Q: How does a nanobody grip a surface where exposed backbone and greasy side chains lie among charges of both signs? That is the problem posed by UPF0235 protein IRI77_36870 from Bryobacterales.

Target: MDLDALRNSLKTDGRLALQIRVIPKSPKTQWAGELGDGSLKVKLAAVPEKGKANEELIRFLAGEFGVRRQQVEIVAGATNPHKQVRIIA

Starting nanobody: QVQLVESGGGLVQAGGSLRLSCAASGSVSRIFDVGWYRQAPGKERELVAAITLRNGRTYYADSVKGRFTISRDNAKNTVYLQMNSLKPEDTAVYYCAALLLNVPGDYWGQGTQVTVSS

Folding the sequences together gives this model.
């Protein structure tokens, strides 16, 4: 997983799109590698109920990419462990 | 690979309108978001507007809000930028750029010149 290339792309172009697979009910929110299709895995310290996992994912990605939470949008998969996320810097 | 071709640029008087087109070809199903950027001489390239192709969600820079409208025609694989109430400071080369999931960087078109005279 080359997170620095993604961070540099966000800085240079002002936009980033991520395919994310979430794993809820984890003790700590963290990156967990990637799948064979290139999806980035994220363990979430959140239960998979009404928006809690999504809020934790948004918080985590905002911190990891140095943006505010409102700059992170879950575009697809709000109720699905496979999520598509757009970040605009 | 994705290829993008811009069209619709030209010379227009201040207060006028132009419509830019961005036609995509190649692996178009992989395109997540299309953005319009502009670059004036001696300035950094700036993101002006963007649209997410799946859900139509838009973004606009503050400098163009209320004057520019981005839209899409997914059947034609084309994204449009309607530019109204143009000002001389909108003069720039306008580029469309395609953003793919988990791919660092954009695929860029060649650009189209927009010149707004006073």
């Amino acid at each position: 997983m080359d997170l620095d290339a993604l961070r540099n792309s966000l800085k240079t172009d002002g936009r980033l799109a991520l395919q994310i697979r979430v794993i809820p009910k984890s003790p700590k929110t963290q990156w967990a590698g990637e799948l064979g299709d290139g999806s980035l895995k994220v363990k979430l310290a959140a239960v998979p109920e009404k928006g809690k996992a999504n809020e934790e994912l948004i918080r985590f990605l905002a911190g990891e990419f140095g943006v505010r939470r409102q700059q992170v949008e879950i575009v697809a998969g709000a109720t699905n462990p496979h999520k598509q996320v757009r970040i605009i810097a | 690979q994705v290829q993008l071709v811009e069209s619709g640029g030209g010379l227009v008087q201040a207060g006028g309108s132009l419509r830019l087109s961005c036609a995509a070809s190649g692996s178009v199903s992989r395109i997540f978001d299309v953005g319009w950027y502009r670059q004036a001489p001696g300035k950094e390239r700036e993101l002006v507007a963007a649209i997410t192709l799946r859900n139509g969600r838009t973004y606009y820079a503050d400098s163009v809000k209320g004057r520019f409208t981005i839209s899409r025609d997914n059947a034609k694989n084309t994204v449009y930028l309607q530019m109204n109430s143009l000002k001389p400071e909108d003069t720039a080369v306008y580029y469309c750029a395609a953003l793919l999931l988990n791919v660092p960087g954009d695929y860029w078109g060649q650009g189209t010149q927009v010149t707004v005279s006073s």

A: Every structure and outcome here is computed, not measured. Numbering is sequential along each chain, without an antibody scheme. Each step mutates the nanobody and is compared with the reference, the best design so far.

Q: N102 in CDR3 pairs backbones with target A17 and hydrogen-bonds to the backbone of Q19 and G38. Would N102A help or hurt?

A: Hurt, by prediction, and no reliable pose emerges. Alanine lacks the amide that probably anchors this loop.

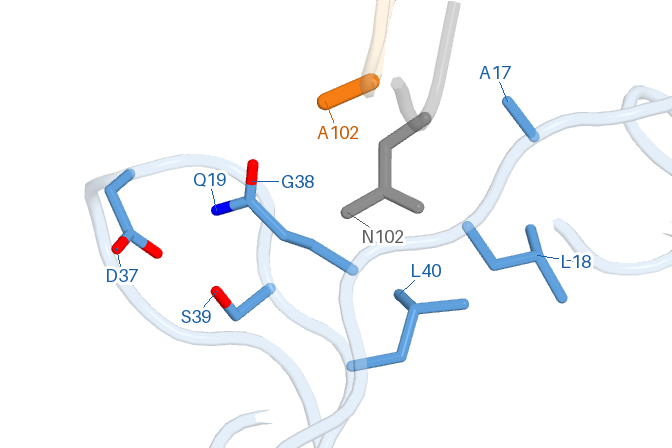
N102A near target A17, Q19 and G38, with the old side chain gray, the new orange and the target blue. These views use one predicted model apiece and draw its polar contacts as dashes; the discussion ignores those that don't recur across predictions.

Q: Would you expect N102Y with I51F, where CDR2's I51 grazes target R86, to destabilise the complex?

A: Yes, severely, with no convincing pose predicted. Losing the amide may matter again, but I51F could contribute.

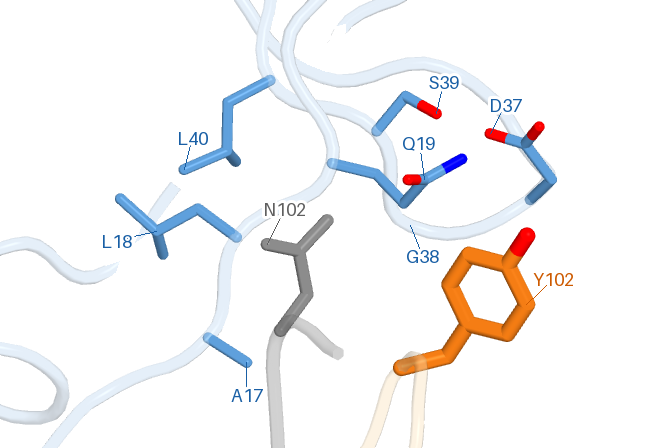
N102Y near target A17, Q19 and G38.

Q: F32 in CDR1 rests on target A17, V75, Q84 and R86, while R57 in CDR2 salt-bridges E73. Would F32R with R57Y compromise the hold?

A: Very likely, and badly; the pose becomes uncertain. Arginine might be repelled by target R86, though neither mutation is isolated.

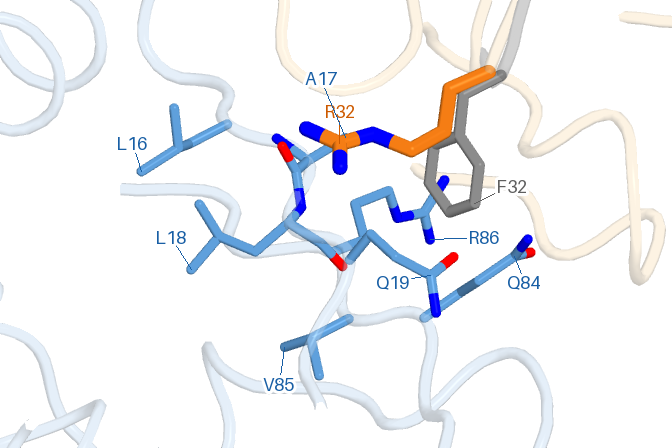
F32R, overlaid on the earlier pose, near target A17, Q84 and R86.

Q: In CDR3, A98 and L100 just brush target R15 and A17, respectively. Do A98H and L100Y help or hurt?

A: They are predicted to hurt greatly, leaving no dependable pose. The added rings may crowd the loop.

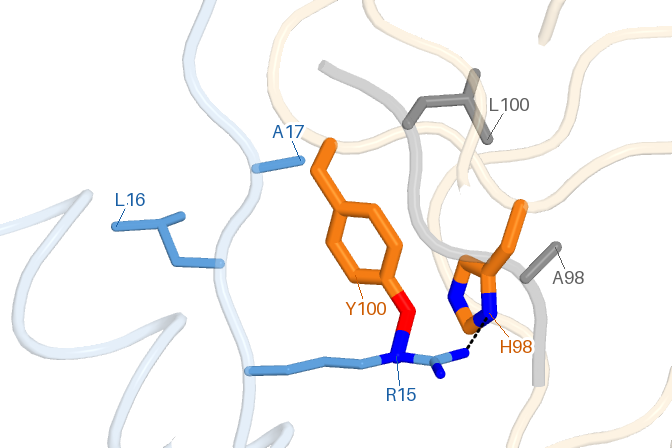
A98H and L100Y near target R15, L16 and A17.

Q: V34 in CDR1 hardly reaches target R15. Would V34Q destabilise the complex?

A: Yes, it is likely destabilised, with no trustworthy pose. So faint a contact doesn't explain that; perhaps valine supports the nanobody's core.

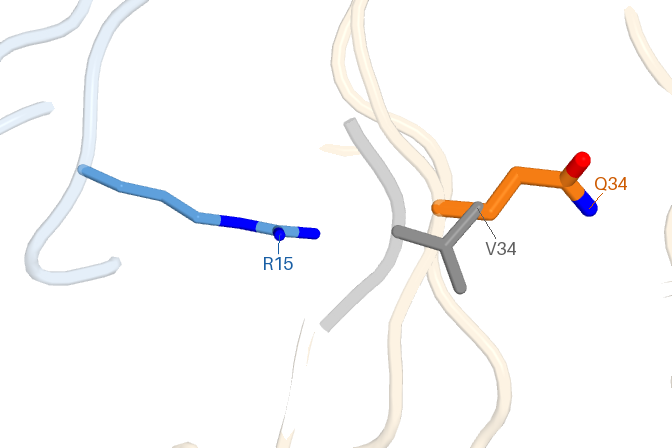
V34Q near target R15.

Q: D106 in CDR3 salt-bridges target R15 and sits against D13, bonding to it through the backbone. Would D106S compromise the hold?

A: Unlikely; the hold probably tightens. Serine gives up the salt bridge but adds a hydrogen bond to target D13. Relieving repulsion between the aspartates seems to outweigh the loss. This becomes the reference.

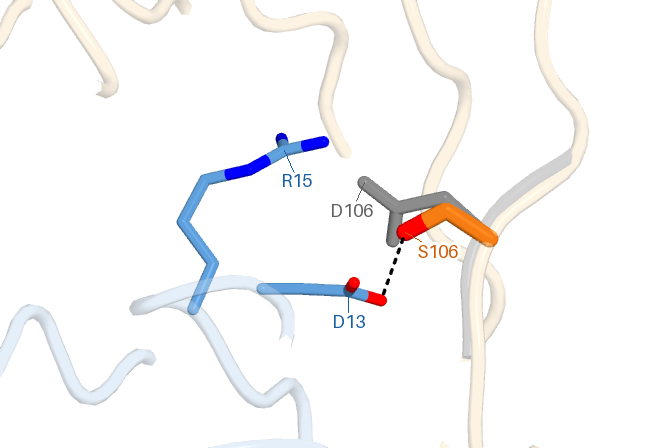
D106S near target D13 and R15.

Q: A50 in CDR2 skims target R15 and R86, and L101 in CDR3 covers A17, L18, Q19 and Q84. Do A50V and L101F help or hurt?

A: Hurt, the prediction says. Valine packs against target R15 and phenylalanine keeps leucine's partners, but binder R57 stops packing on target E73. The extra bulk may shift the fit.

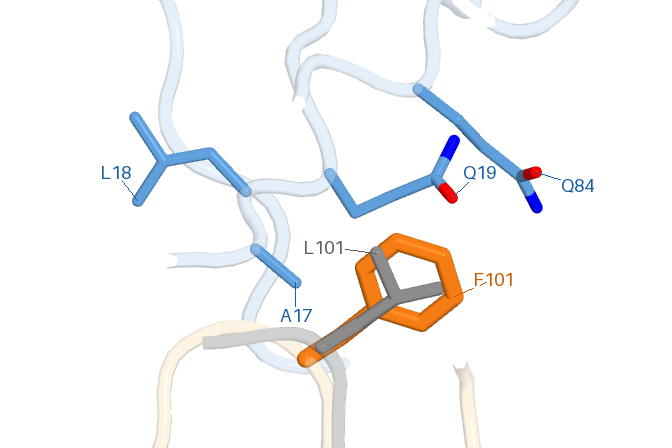
L101F near target A17, L18, Q19 and Q84.

Q: Would you expect A98V alone, at that glancing contact with target R15, to destabilise the complex?

A: Yes, heavily, with no credible pose predicted. Together with the histidine variant, this suggests little room beyond a methyl group.

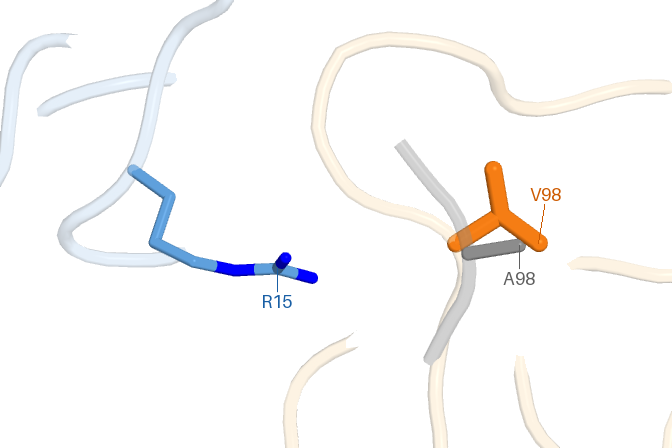
A98V, overlaid on the earlier pose, near target R15.

Q: Would L101H, replacing the leucine over target A17, L18, Q19 and Q84, compromise the hold?

A: Yes, probably. Histidine keeps target Q19 and Q84 but loses the nonpolar A17 and L18, which leucine apparently fits better.

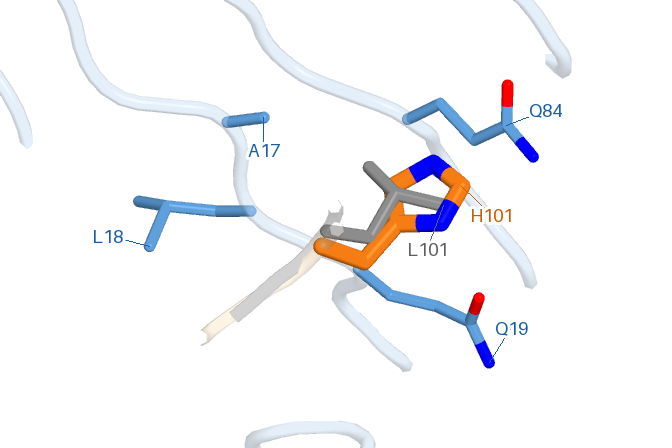
L101H near target A17, L18, Q19 and Q84.

Q: F32 now touches target A17, V75 and Q84, and the backbone of G105 in CDR3 hydrogen-bonds to target S9. Do F32I and G105D help or hurt?

A: The predicted harm is large, and no clear pose remains. The loop may need glycine's flexibility, but either mutation could be responsible.

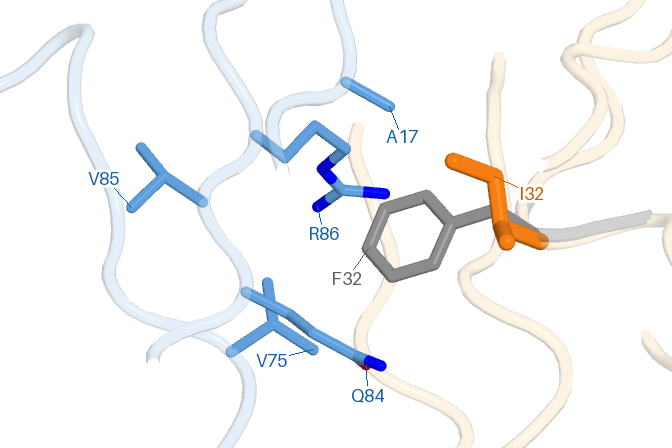
F32I, overlaid on the earlier pose, near target A17, V75 and Q84.

Q: Y59 in CDR2 leans on target I88. Would Y59L with F32K, on that same A17 patch, destabilise the complex?

A: Yes, the expected loss is large, with no settled pose. Positive charge near target R86 is again a suspect, as is losing the tyrosine.

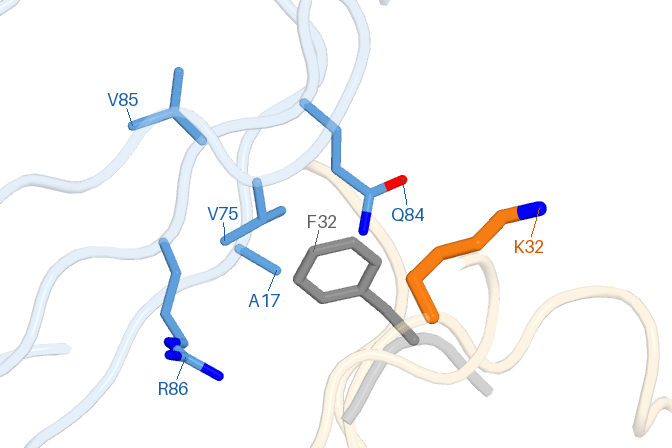
F32K near target A17, V75 and R86.

Q: Would F32N alone, removing the ring from target A17, V75 and Q84, compromise the hold?

A: Unlikely; it probably stays about the same. Asparagine retains only target A17, while binder R57 gains a backbone hydrogen bond to target R86. The ring appears dispensable, though the reference keeps it.

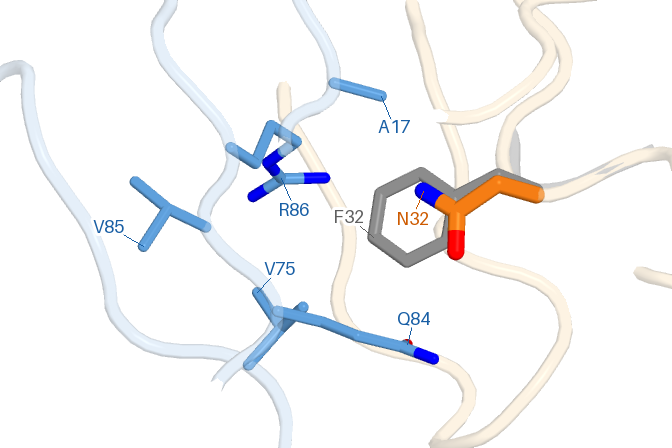
F32N near target A17, V75 and Q84.

Q: L99 in CDR3 lies along target R15, L16 and A17. Does L99Y with Y59L, opposite target I88, help or hurt?

A: It is predicted to hurt badly, and the pose is unresolved. Tyrosine may be too large at 99, but Y59L clouds that reading.

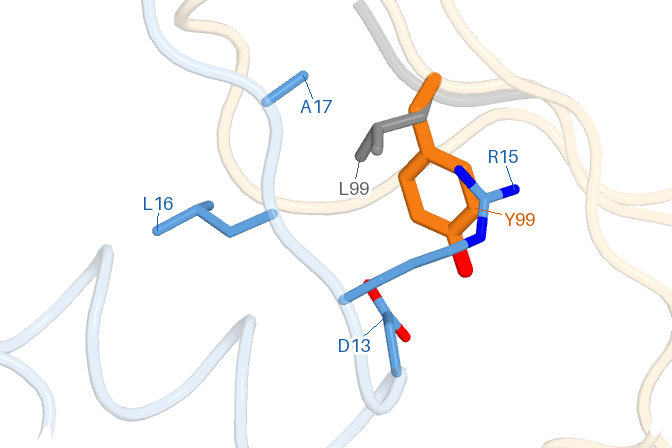
L99Y near target R15, L16 and A17.

Q: D33 in CDR1 salt-bridges target R15 and R86, and R57 pairs with target E73. Would D33E with R57H destabilise the complex?

A: No, it is likely much more stable, and becomes the reference. Glutamate keeps both arginines, histidine makes no lasting contact, and binder Y37 and Y59 lose contacts. That doesn't explain the gain; glutamate's longer reach may help, but the credit cannot be divided.

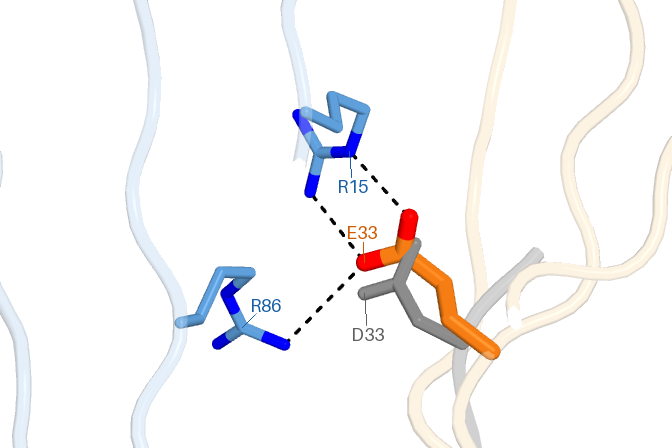
D33E near target R15 and R86.

Q: P104 in CDR3 sits against target helix residues A5 and L6. Would P104I with L99Q, along target R15 to A17, compromise the hold?

A: Yes, the predicted hold is far weaker. Isoleucine keeps the helix contacts, but glutamine loses target R15, and binder L101 and N102 shed some packing. A more polar, less rigid loop may seat poorly.

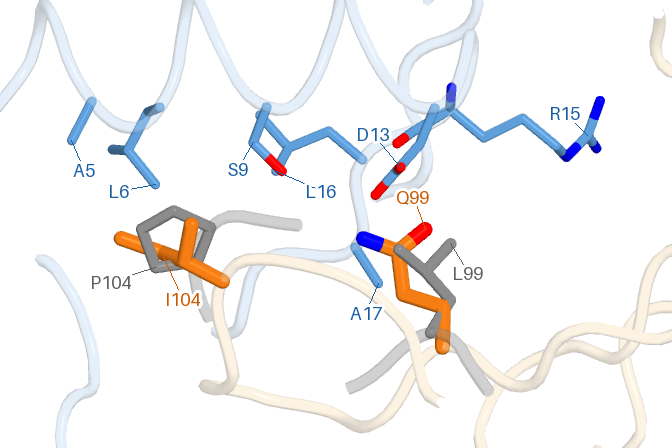
L99Q and P104I near target A5, L6 and R15 to A17.

Q: V28 in CDR1 has no stable target contact. Does V28I help or hurt?

A: Neither, really, in the prediction. Isoleucine also stays clear of the target, so the reference stands.

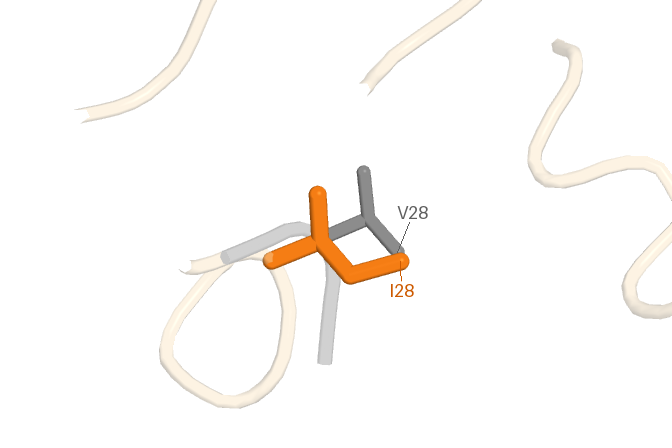
V28I, with no target residue close enough to draw.

Q: T58 in CDR2 makes no persistent contact, and L100 grazes target A17. Would T58P with L100R destabilise the complex?

A: No, it is likely stabilised, giving a new reference. Proline's backbone hydrogen-bonds to target R86, while arginine still only grazes A17. In the binder framework, Y37 regains bonds to target D13 and R15, and L47 meets I88, though some contacts elsewhere go. Proline may set the backbone for bonding, but L100R could contribute.

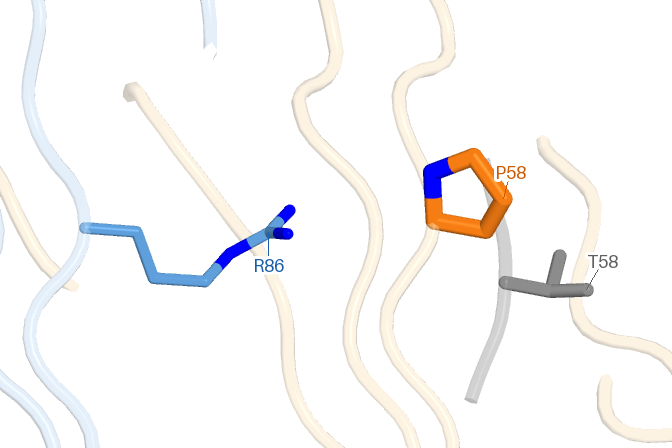
T58P near target R86.

Q: Y59 now packs against target R86 and I88, and F32 against A17, V75 and Q84. Would F32Y with Y59R compromise the hold?

A: Very likely, and severely, with no reliable pose. Arginine beside target R86 could be repelled, though the hydroxyl added at 32 may also matter.

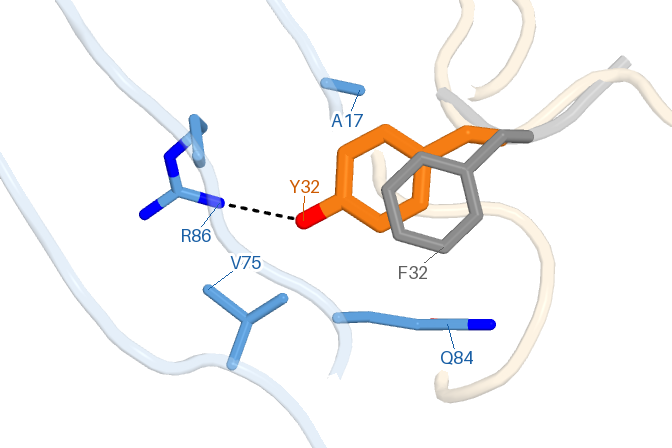
F32Y near target A17, V75, Q84 and R86.

Q: E33 bridges target R15 and R86. H57 now packs on target E73 and V75 and hydrogen-bonds to E73 and R86. Do E33D and H57S help or hurt?

A: Hurt, as modelled. The salt bridges and position 57's hydrogen bonds survive, but its packing goes, and binder P58 and Y59 lose contact with target R86. The shorter side chains may fit less snugly.

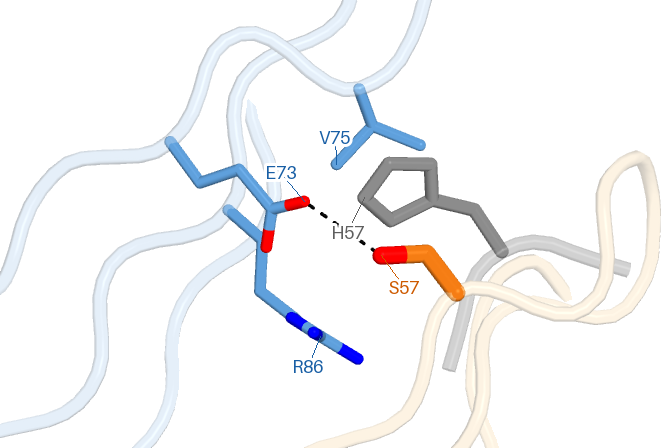
H57S near target E73, V75 and R86.

Q: Which design comes out best?

A: The one carrying D33E, R57H, T58P, L100R and D106S, predicted to bind far better than the start, with a confidently modelled interface.

Final nanobody: QVQLVESGGGLVQAGGSLRLSCAASGSVSRIFEVGWYRQAPGKERELVAAITLRNGHPYYADSVKGRFTISRDNAKNTVYLQMNSLKPEDTAVYYCAALRLNVPGSYWGQGTQVTVSS

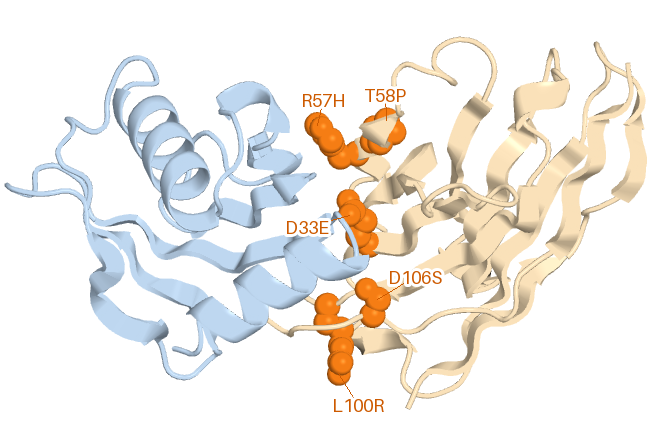
The final complex, with the target pale blue, the binder pale orange and the changed side chains as orange spheres.

Q: What does this target want from a binder?

A: The predictions favor an acid at binder 33 between target R15 and R86, and a neutral hydrogen-bonding residue at 106 beside target D13. Along the target strand from R15 to Q19, they favor leucines at 99 and 101 and asparagine at 102, with P104 and G105 meeting the helix. Binder H57, P58 and Y59 cover the target's E73 to I88 side, though their individual worth, like glutamate's over aspartate at 33, is unresolved. Position 32 tolerates phenylalanine or asparagine.

They disfavor an acid facing target D13, extra bulk at binder 98, glutamine at 34, histidine at 101, losing the amide at 102 and, less certainly, positive charge near target R86.